Biochemist: A tryptophan sits in a loop near the end of our target, a DUF3139 domain-containing protein from Domibacillus, and we have an 83-residue minibinder.

The target is: MKRFKITIFLLIFTIGSTLYWYIEYPAHEKLAEARINEYMKLQGIDKSKVWKKRSSRDSKQGRWEISYKFKDEKKIRYQYMYDKSQDRVLLFVFDDPRMNGGRTISRGMNHPPLAEGWTEFDQTGKIVTP

The starting binder is: MSREEKFELVYQAVLKMPLDTQEGFKKSYDIMYDIAKESGVDSKELDELKDESYEQYIKDGGDEKKWKDKEIVLDLVAKNLAQ

Predicted starting complex, target first:
């Protein structure tokens, strides 16, 4: 009787865990990319200018990060971060760390951030204007 | 610099992060990055100090929801220190 309940629990847990990873994890990635792409569209970025792209997930918190460099700004790195819990994007812009010591920059880039901090999105995927 | 001194510098910087405004994220990143570089704190050690800072923050009655924003800054600094 305890073995039957343990078996059912393990089956339910295994099915639940599998569904979570199969559905939620790729959906989180796609949502992050959609939000960051919308942010970049509003910046006026032509995706054909992308030189390098690096997409990664912060394994500890599950946040998505996408880093871009553009052909006309090869030393400038655009670091986009997506926070699913509040449906918002943050952009930090970095100059060459050898020249700027790894600090962010607030000017001298072709595609400035839409805001100084987080940009929030509504349920339709449009930014919430401050 | 001793590990205790590193923790105090990092923790005080975490407490002073002005993340209640959007402008504060850039400033918080730059200050924390500078502290790590000047103190000889590498990416791995900053992650350790982050975890210790979280425990102390909660012990001191800090708001866990506000910690998430502070952690984003610390994680980005740690990532860029590893480059």
């Amino acid at each position: 009787m305890k073995r039957f309940k343990i078996t059912i629990f393990l089956l339910i847990f295994t099915i639940g865990s599998t569904l979570y990873w199969y559905i939620e994890y790729p959906a989180h990635e796609k949502l992050a990319e959609a939000r960051i792409n919308e942010y970049m569209k509003l910046q006026g970025i032509d995706k054909s200018k992308v030189w390098k792209k690096r997409s990664s997930r912060d394994s500890k918190q599950g946040r998505w990060e996408i880093s871009y460099k553009f052909k006309d700004e090869k030393k400038i790195r655009y670091q986009y971060m997506y926070d699913k819990s509040q449906d918002r994007v943050l952009l930090f812009v970095f100059d060459d760390p050898r020249m700027n010591g790894g600090r962010t920059i607030s000017r001298g880039m072709n595609h400035p951030p839409l805001a100084e901090g987080w940009t929030e999105f509504d349920q339709t995927g449009k930014i919430v204007t401050p | 610099m001793s590990r205790e001194e590193k923790f105090e510098l990092v923790y005080q910087a975490v407490l002073k992060m002005p993340l209640d405004t959007q402008e504060g994220f850039k400033k918080s990143y730059d200050i924390m990055y500078d502290i790590a570089k000047e103190s000889g704190v590498d990416s791995k050690e900053l992650d350790e100090l982050k975890d210790e800072s979280y425990e102390q923050y909660i012990k001191d009655g800090g708001d866990e929801k506000k910690w998430k924003d502070k952690e984003i800054v610390l994680d980005l600094v740690a990532k860029n220190l590893a480059q």

Structural biologist: That tryptophan is W118, and the site also spans strands bearing aromatic and charged side chains. All structures and binding effects here are computed, not measured. The starting binder has no reliable pose.

Biochemist: Do the binder mutations Q22L and N80E leave predicted binding unchanged?

Structural biologist: Yes, essentially. With leucine in helix 2 and glutamate in helix 4, the binder still finds no convincing placement, so we keep the original.

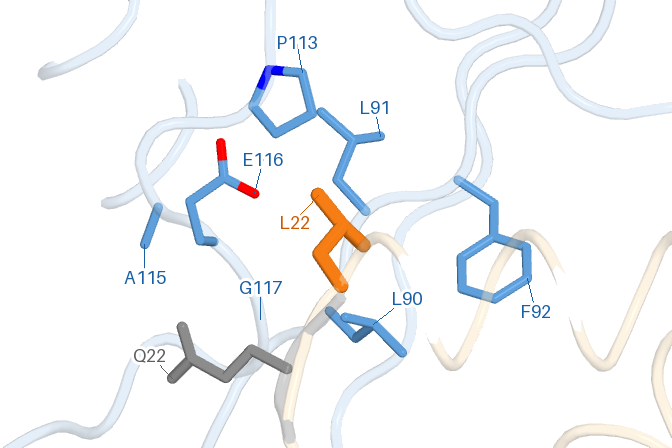
Q22L near target L91, F92 and P113, with the old side chain gray, the new one orange and target residues blue. Each close-up shows one of several predicted models, with close polar atoms joined by dashes; some don't hold up in repeat predictions, and the text doesn't count them.

Biochemist: Is the target predicted to be bound less tightly after K68E?

Structural biologist: No, about equally tightly. Reversing this helix 4 charge leaves the pose unresolved, and the mutation is dropped.

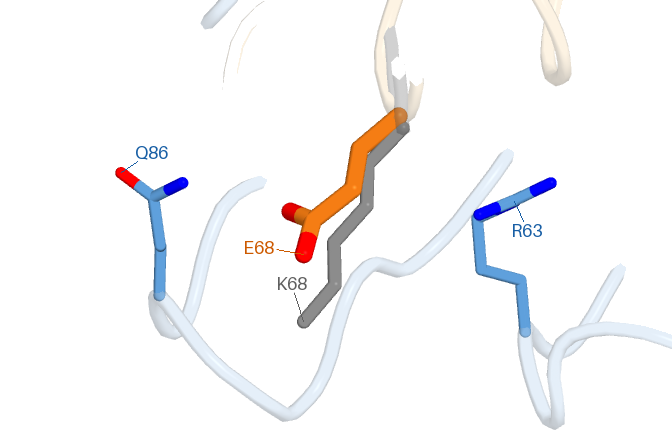
K68E with target R63 and Q86.

Biochemist: Does the Q22E, Y33N variant show enhanced predicted affinity?

Structural biologist: No, diminished. Helix 2 gains a charge and loses an aromatic ring, but without a trustworthy pose I can blame neither.

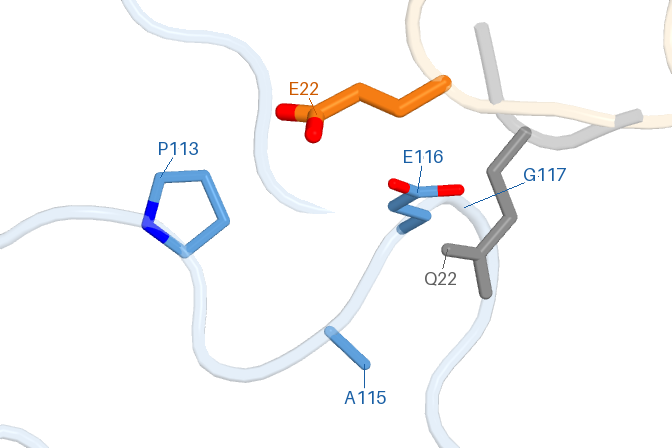
Q22E near target P113, A115 and E116, with the old binder laid onto the new pose.

Biochemist: Summarise the consequence of D30S with Y33D.

Structural biologist: Reduced predicted binding. This variant also removes binder Y33, which may matter, but that mutation is never isolated and the pose remains uncertain.

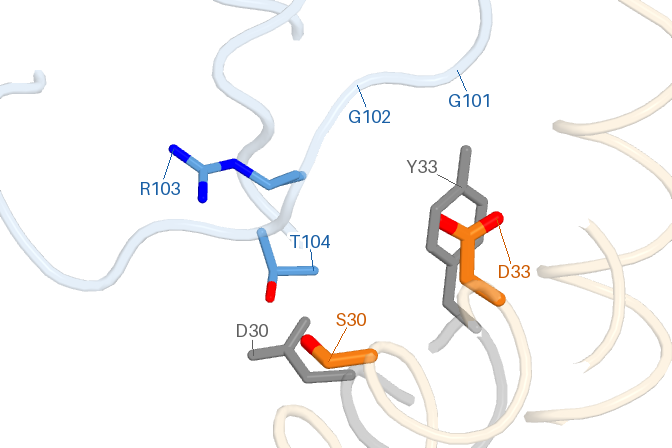
D30S and Y33D with target G102, R103 and T104.

Biochemist: Does D30T alone leave binding unchanged?

Structural biologist: No, predicted binding goes down. There are no dependable contacts to explain it, but simply removing this helix 2 charge is evidently not enough.

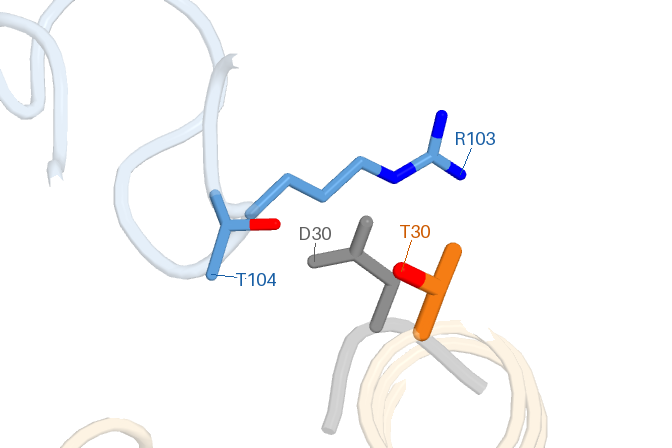
D30T with target R103 and T104.

Biochemist: Will the target be bound less tightly after K50D?

Structural biologist: Yes, the model says less tightly. This charge reversal in helix 3 gives no credible pose to interpret. The starting sequence stands.

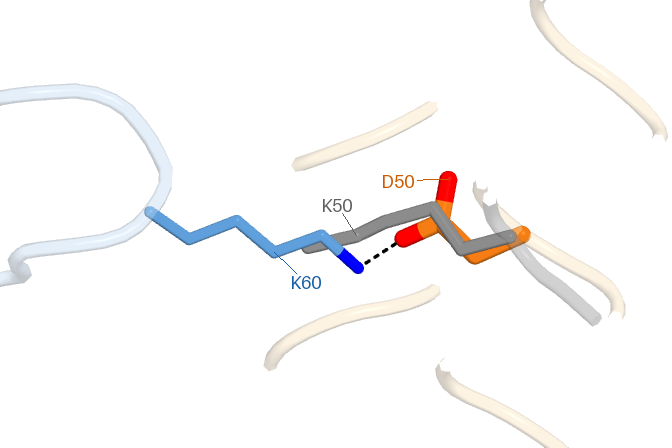
K50D with target K60.

Biochemist: Does D30N show enhanced affinity over the start?

Structural biologist: Yes, greatly enhanced in the prediction, and a defined pose appears. Binder N30 lies against target R103 and hydrogen-bonds to T104, including its backbone. Unlike aspartate, asparagine can donate hydrogen bonds as well as accept them, and it reaches farther than serine or threonine, which may explain its fit to this loop. This becomes the best design so far.

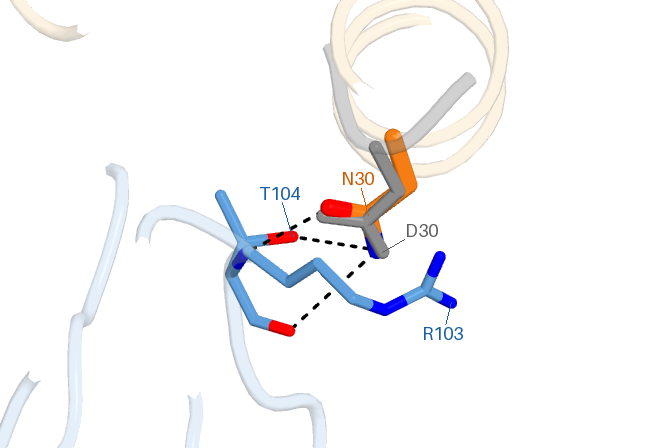
D30N with target R103 and T104.

Biochemist: What is the consequence of adding Q22N and K26M?

Structural biologist: Greatly enhanced predicted binding. The old side chains only graze the target. Binder N22 now hydrogen-bonds to the backbone of target L91 and rests on L91 and P113. Binder M26 nestles against target F92, V93, T104 and P113, while its backbone hydrogen-bonds to T104. Uncharged methionine plausibly suits that greasy patch better than lysine, though the credit belongs to the pair. Both are kept.

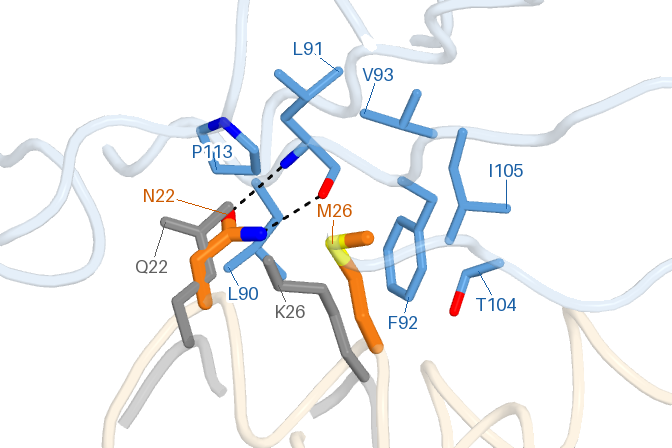
Q22N and K26M with target L91, F92, V93, T104 and P113.

Biochemist: Does I72D leave binding unchanged?

Structural biologist: No, predicted binding goes down. In helix 4, isoleucine lies against target R63, M81 and L90. Aspartate instead forms salt bridges with target R63 and R88 and a hydrogen bond to Q61, but the pose shifts and binder N22 loses L91 and P113. The new polar contacts apparently cannot repay the lost packing, so isoleucine stays.

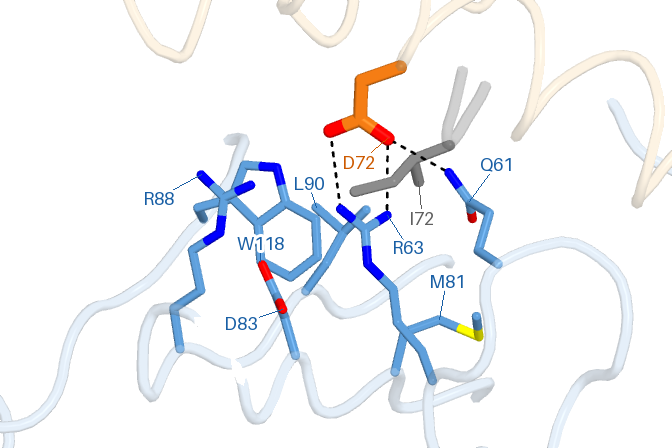
I72D with target Q61, R63, M81, R88 and L90.

Biochemist: Will the target be bound less tightly after D75H?

Structural biologist: No, about equally tightly in the model. This helix 4 aspartate pairs with target R63 but sits near the like-charged D58. Histidine gives up the salt bridge, hydrogen-bonds to D58 and touches target K60 and Q61. The gains and losses seem to cancel, and we keep aspartate.

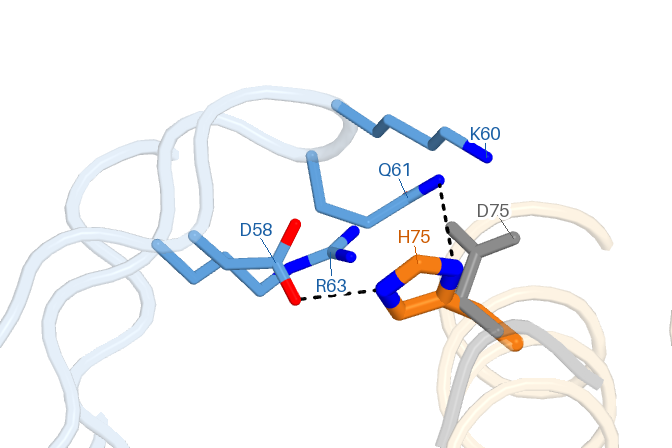
D75H with target D58, K60, Q61 and R63.

Biochemist: Does N80F show enhanced affinity over the best design so far?

Structural biologist: Yes, predicted affinity is enhanced. Near the end of helix 4, asparagine merely brushes target F94, whereas phenylalanine settles against F94, N100 and G101, probably burying more nonpolar surface. Elsewhere, binder D69 gains a hydrogen bond to target W118, while binder Y29 loses its contacts with G102 and R103. F80 is carried forward.

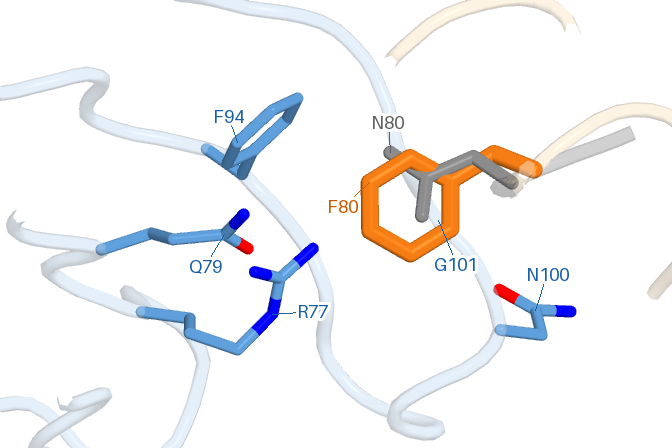
N80F with target F94, N100 and G101.

Biochemist: Summarise what N22T does to binding.

Structural biologist: Predicted binding is essentially unaltered. Threonine loses the hydrogen bond to the target's L91 backbone but finds the backbones of L114 and G117, retaining the contacts with P113 and A115. Either small polar residue seems to serve, and asparagine remains.

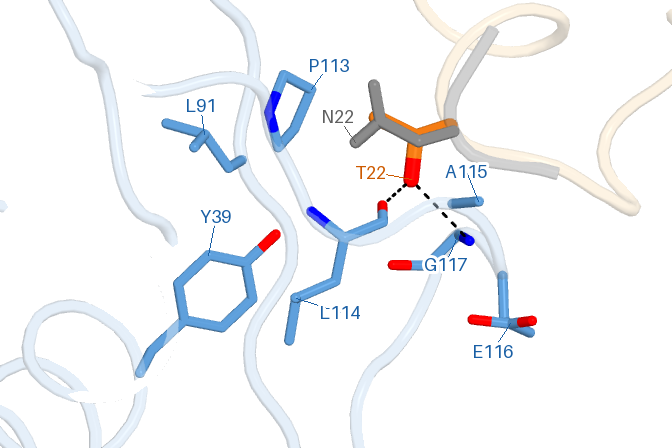
N22T with target L91, P113, L114, A115 and G117.

Biochemist: Do K27L and N30Q leave binding unchanged?

Structural biologist: No, predicted binding falls sharply. Binder K27 scarcely reaches target T104, and leucine makes no lasting contact. Binder Q30 keeps the hydrogen bonds to T104 but no longer packs against it, and binder I72 loses target F92. The longer amide may fit poorly, but these modest changes hardly explain so large a drop, and either mutation could be responsible.

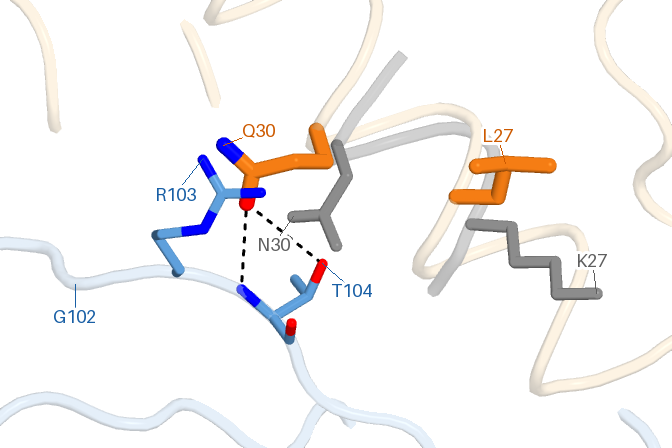
N30Q and K27L with target R103 and T104.

Biochemist: Will the target be bound less tightly after K65H with I72K?

Structural biologist: Yes, much less tightly, by prediction. Binder position 65 has no stable contact either way. At 72, lysine abandons the packing on target R63, M81, F92 and W118, hydrogen-bonds to Q86 and approaches the positively charged R88. The pose shifts, as with I72D, so I suspect a charge at 72, though it isn't isolated here.

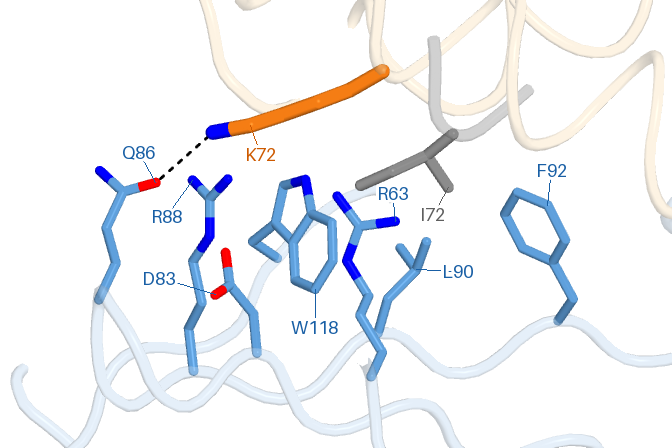
I72K with target R63, Q86, R88, F92 and W118.

Biochemist: Does the N22Q, M26Q variant show enhanced affinity?

Structural biologist: No, predicted affinity is greatly diminished. Binder Q22 preserves asparagine's contacts. Binder Q26 still touches target T104 and hydrogen-bonds to the I105 backbone, but loses F92 and V93. That points to methionine's hydrophobic packing as the important loss, without proving it.

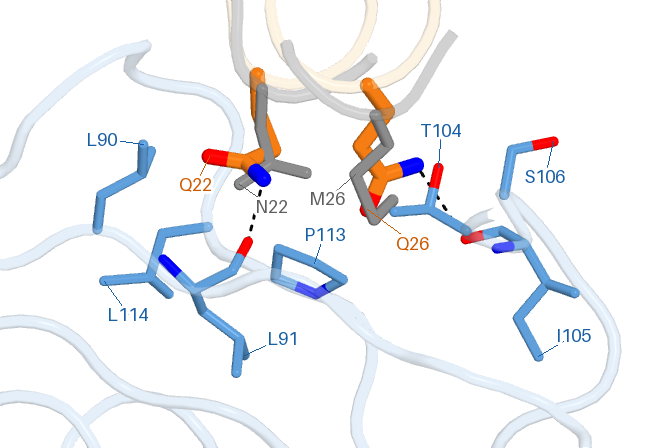
N22Q and M26Q with target L91, T104, I105 and P113.

Biochemist: And the consequence of D69L?

Structural biologist: Reduced predicted binding. This helix 4 aspartate makes a salt bridge with target R88 and a hydrogen bond to W118. Leucine only leans on the tryptophan, which seems a poor exchange, so D69 stays.

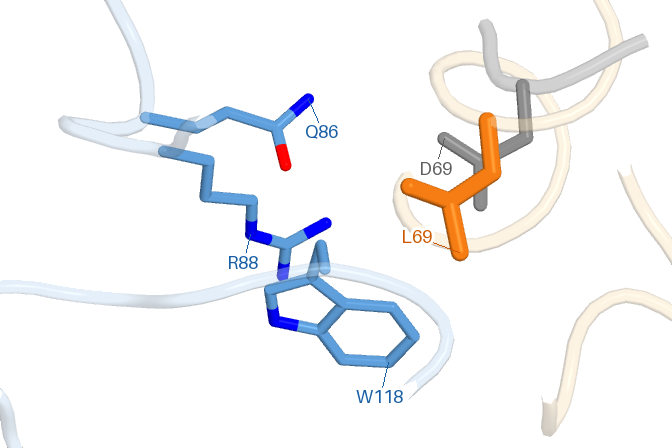
D69L with target R88 and W118.

Biochemist: Does L76N leave binding unchanged?

Structural biologist: Yes, roughly unchanged in the model. Helix 4 loses leucine's packing on target F92 and F94, but asparagine hydrogen-bonds to target Q79, and binder K79 gains a salt bridge with target D58. Those may compensate. With no net gain, leucine is retained.

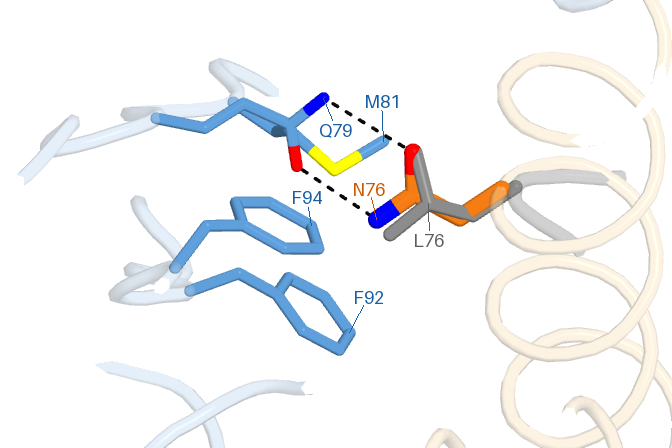
L76N with target Q79, F92 and F94.

Biochemist: Will the target be bound less tightly after K65Y with L76I?

Structural biologist: Yes, predicted binding is far weaker, and no reliable pose survives. Beforehand, binder K65 has no persistent contact and L76 rests on target F92 and F94. A bulky tyrosine or a beta-branched isoleucine might disturb helix 4, but the contacts cannot settle the cause.

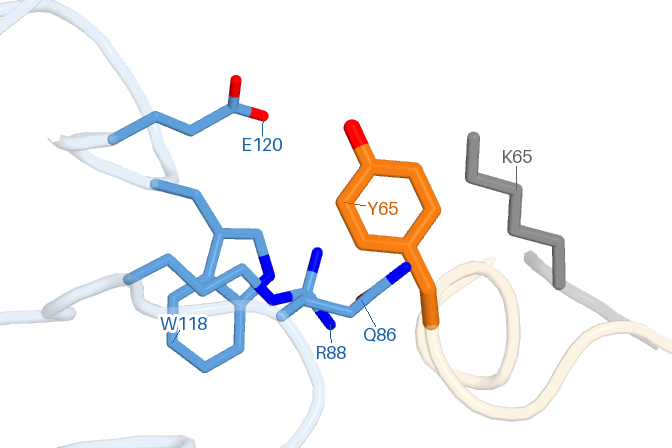
K65Y near target Q86, R88 and W118, with the variant laid onto the earlier design's pose.

Biochemist: Which design comes out best overall?

Structural biologist: The one carrying Q22N, K26M, D30N and N80F, with a confident modelled interface and far better predicted binding than the start.

Its sequence is: MSREEKFELVYQAVLKMPLDTNEGFMKSYNIMYDIAKESGVDSKELDELKDESYEQYIKDGGDEKKWKDKEIVLDLVAKFLAQ

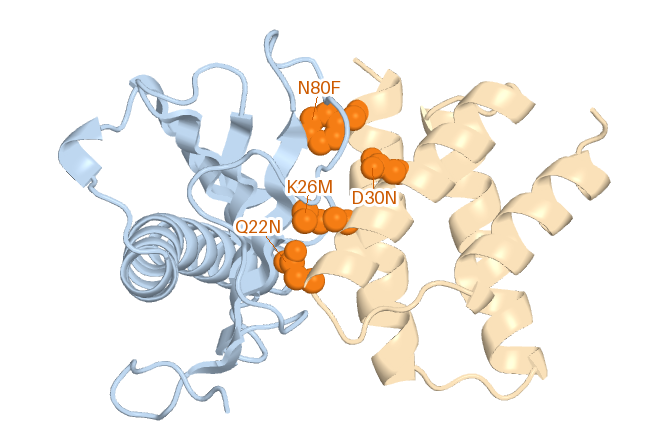
The whole final complex, with the target pale blue, the binder pale orange and side chains that differ from the start as orange spheres.

Biochemist: So what does this target want from a binder?

Structural biologist: The predictions favor nonpolar side chains from helices 2 and 4 covering the target's F92, F94 and W118. That means methionine at binder position 26, isoleucine at 72 and an aromatic ring at 80, supported by F25, Y29 and L76, although 76 also tolerates asparagine.

Around that core, they favor asparagine at binder position 30 for the target's R103 and T104 loop, a small polar residue at 22 to hydrogen-bond with target backbone, and aspartate at 69 for R88 and W118. In the final model, binder D34, D47 and K79 add salt bridges to target R103, K60 and E65, respectively.

They argue against a charge at binder position 72, aspartate or threonine at 30, and leucine at 69. Glutamine at 26 or 30 is suspect too, though each appears only alongside another mutation. Above all, they discourage trading the packing at 26 or 72 for new polar contacts.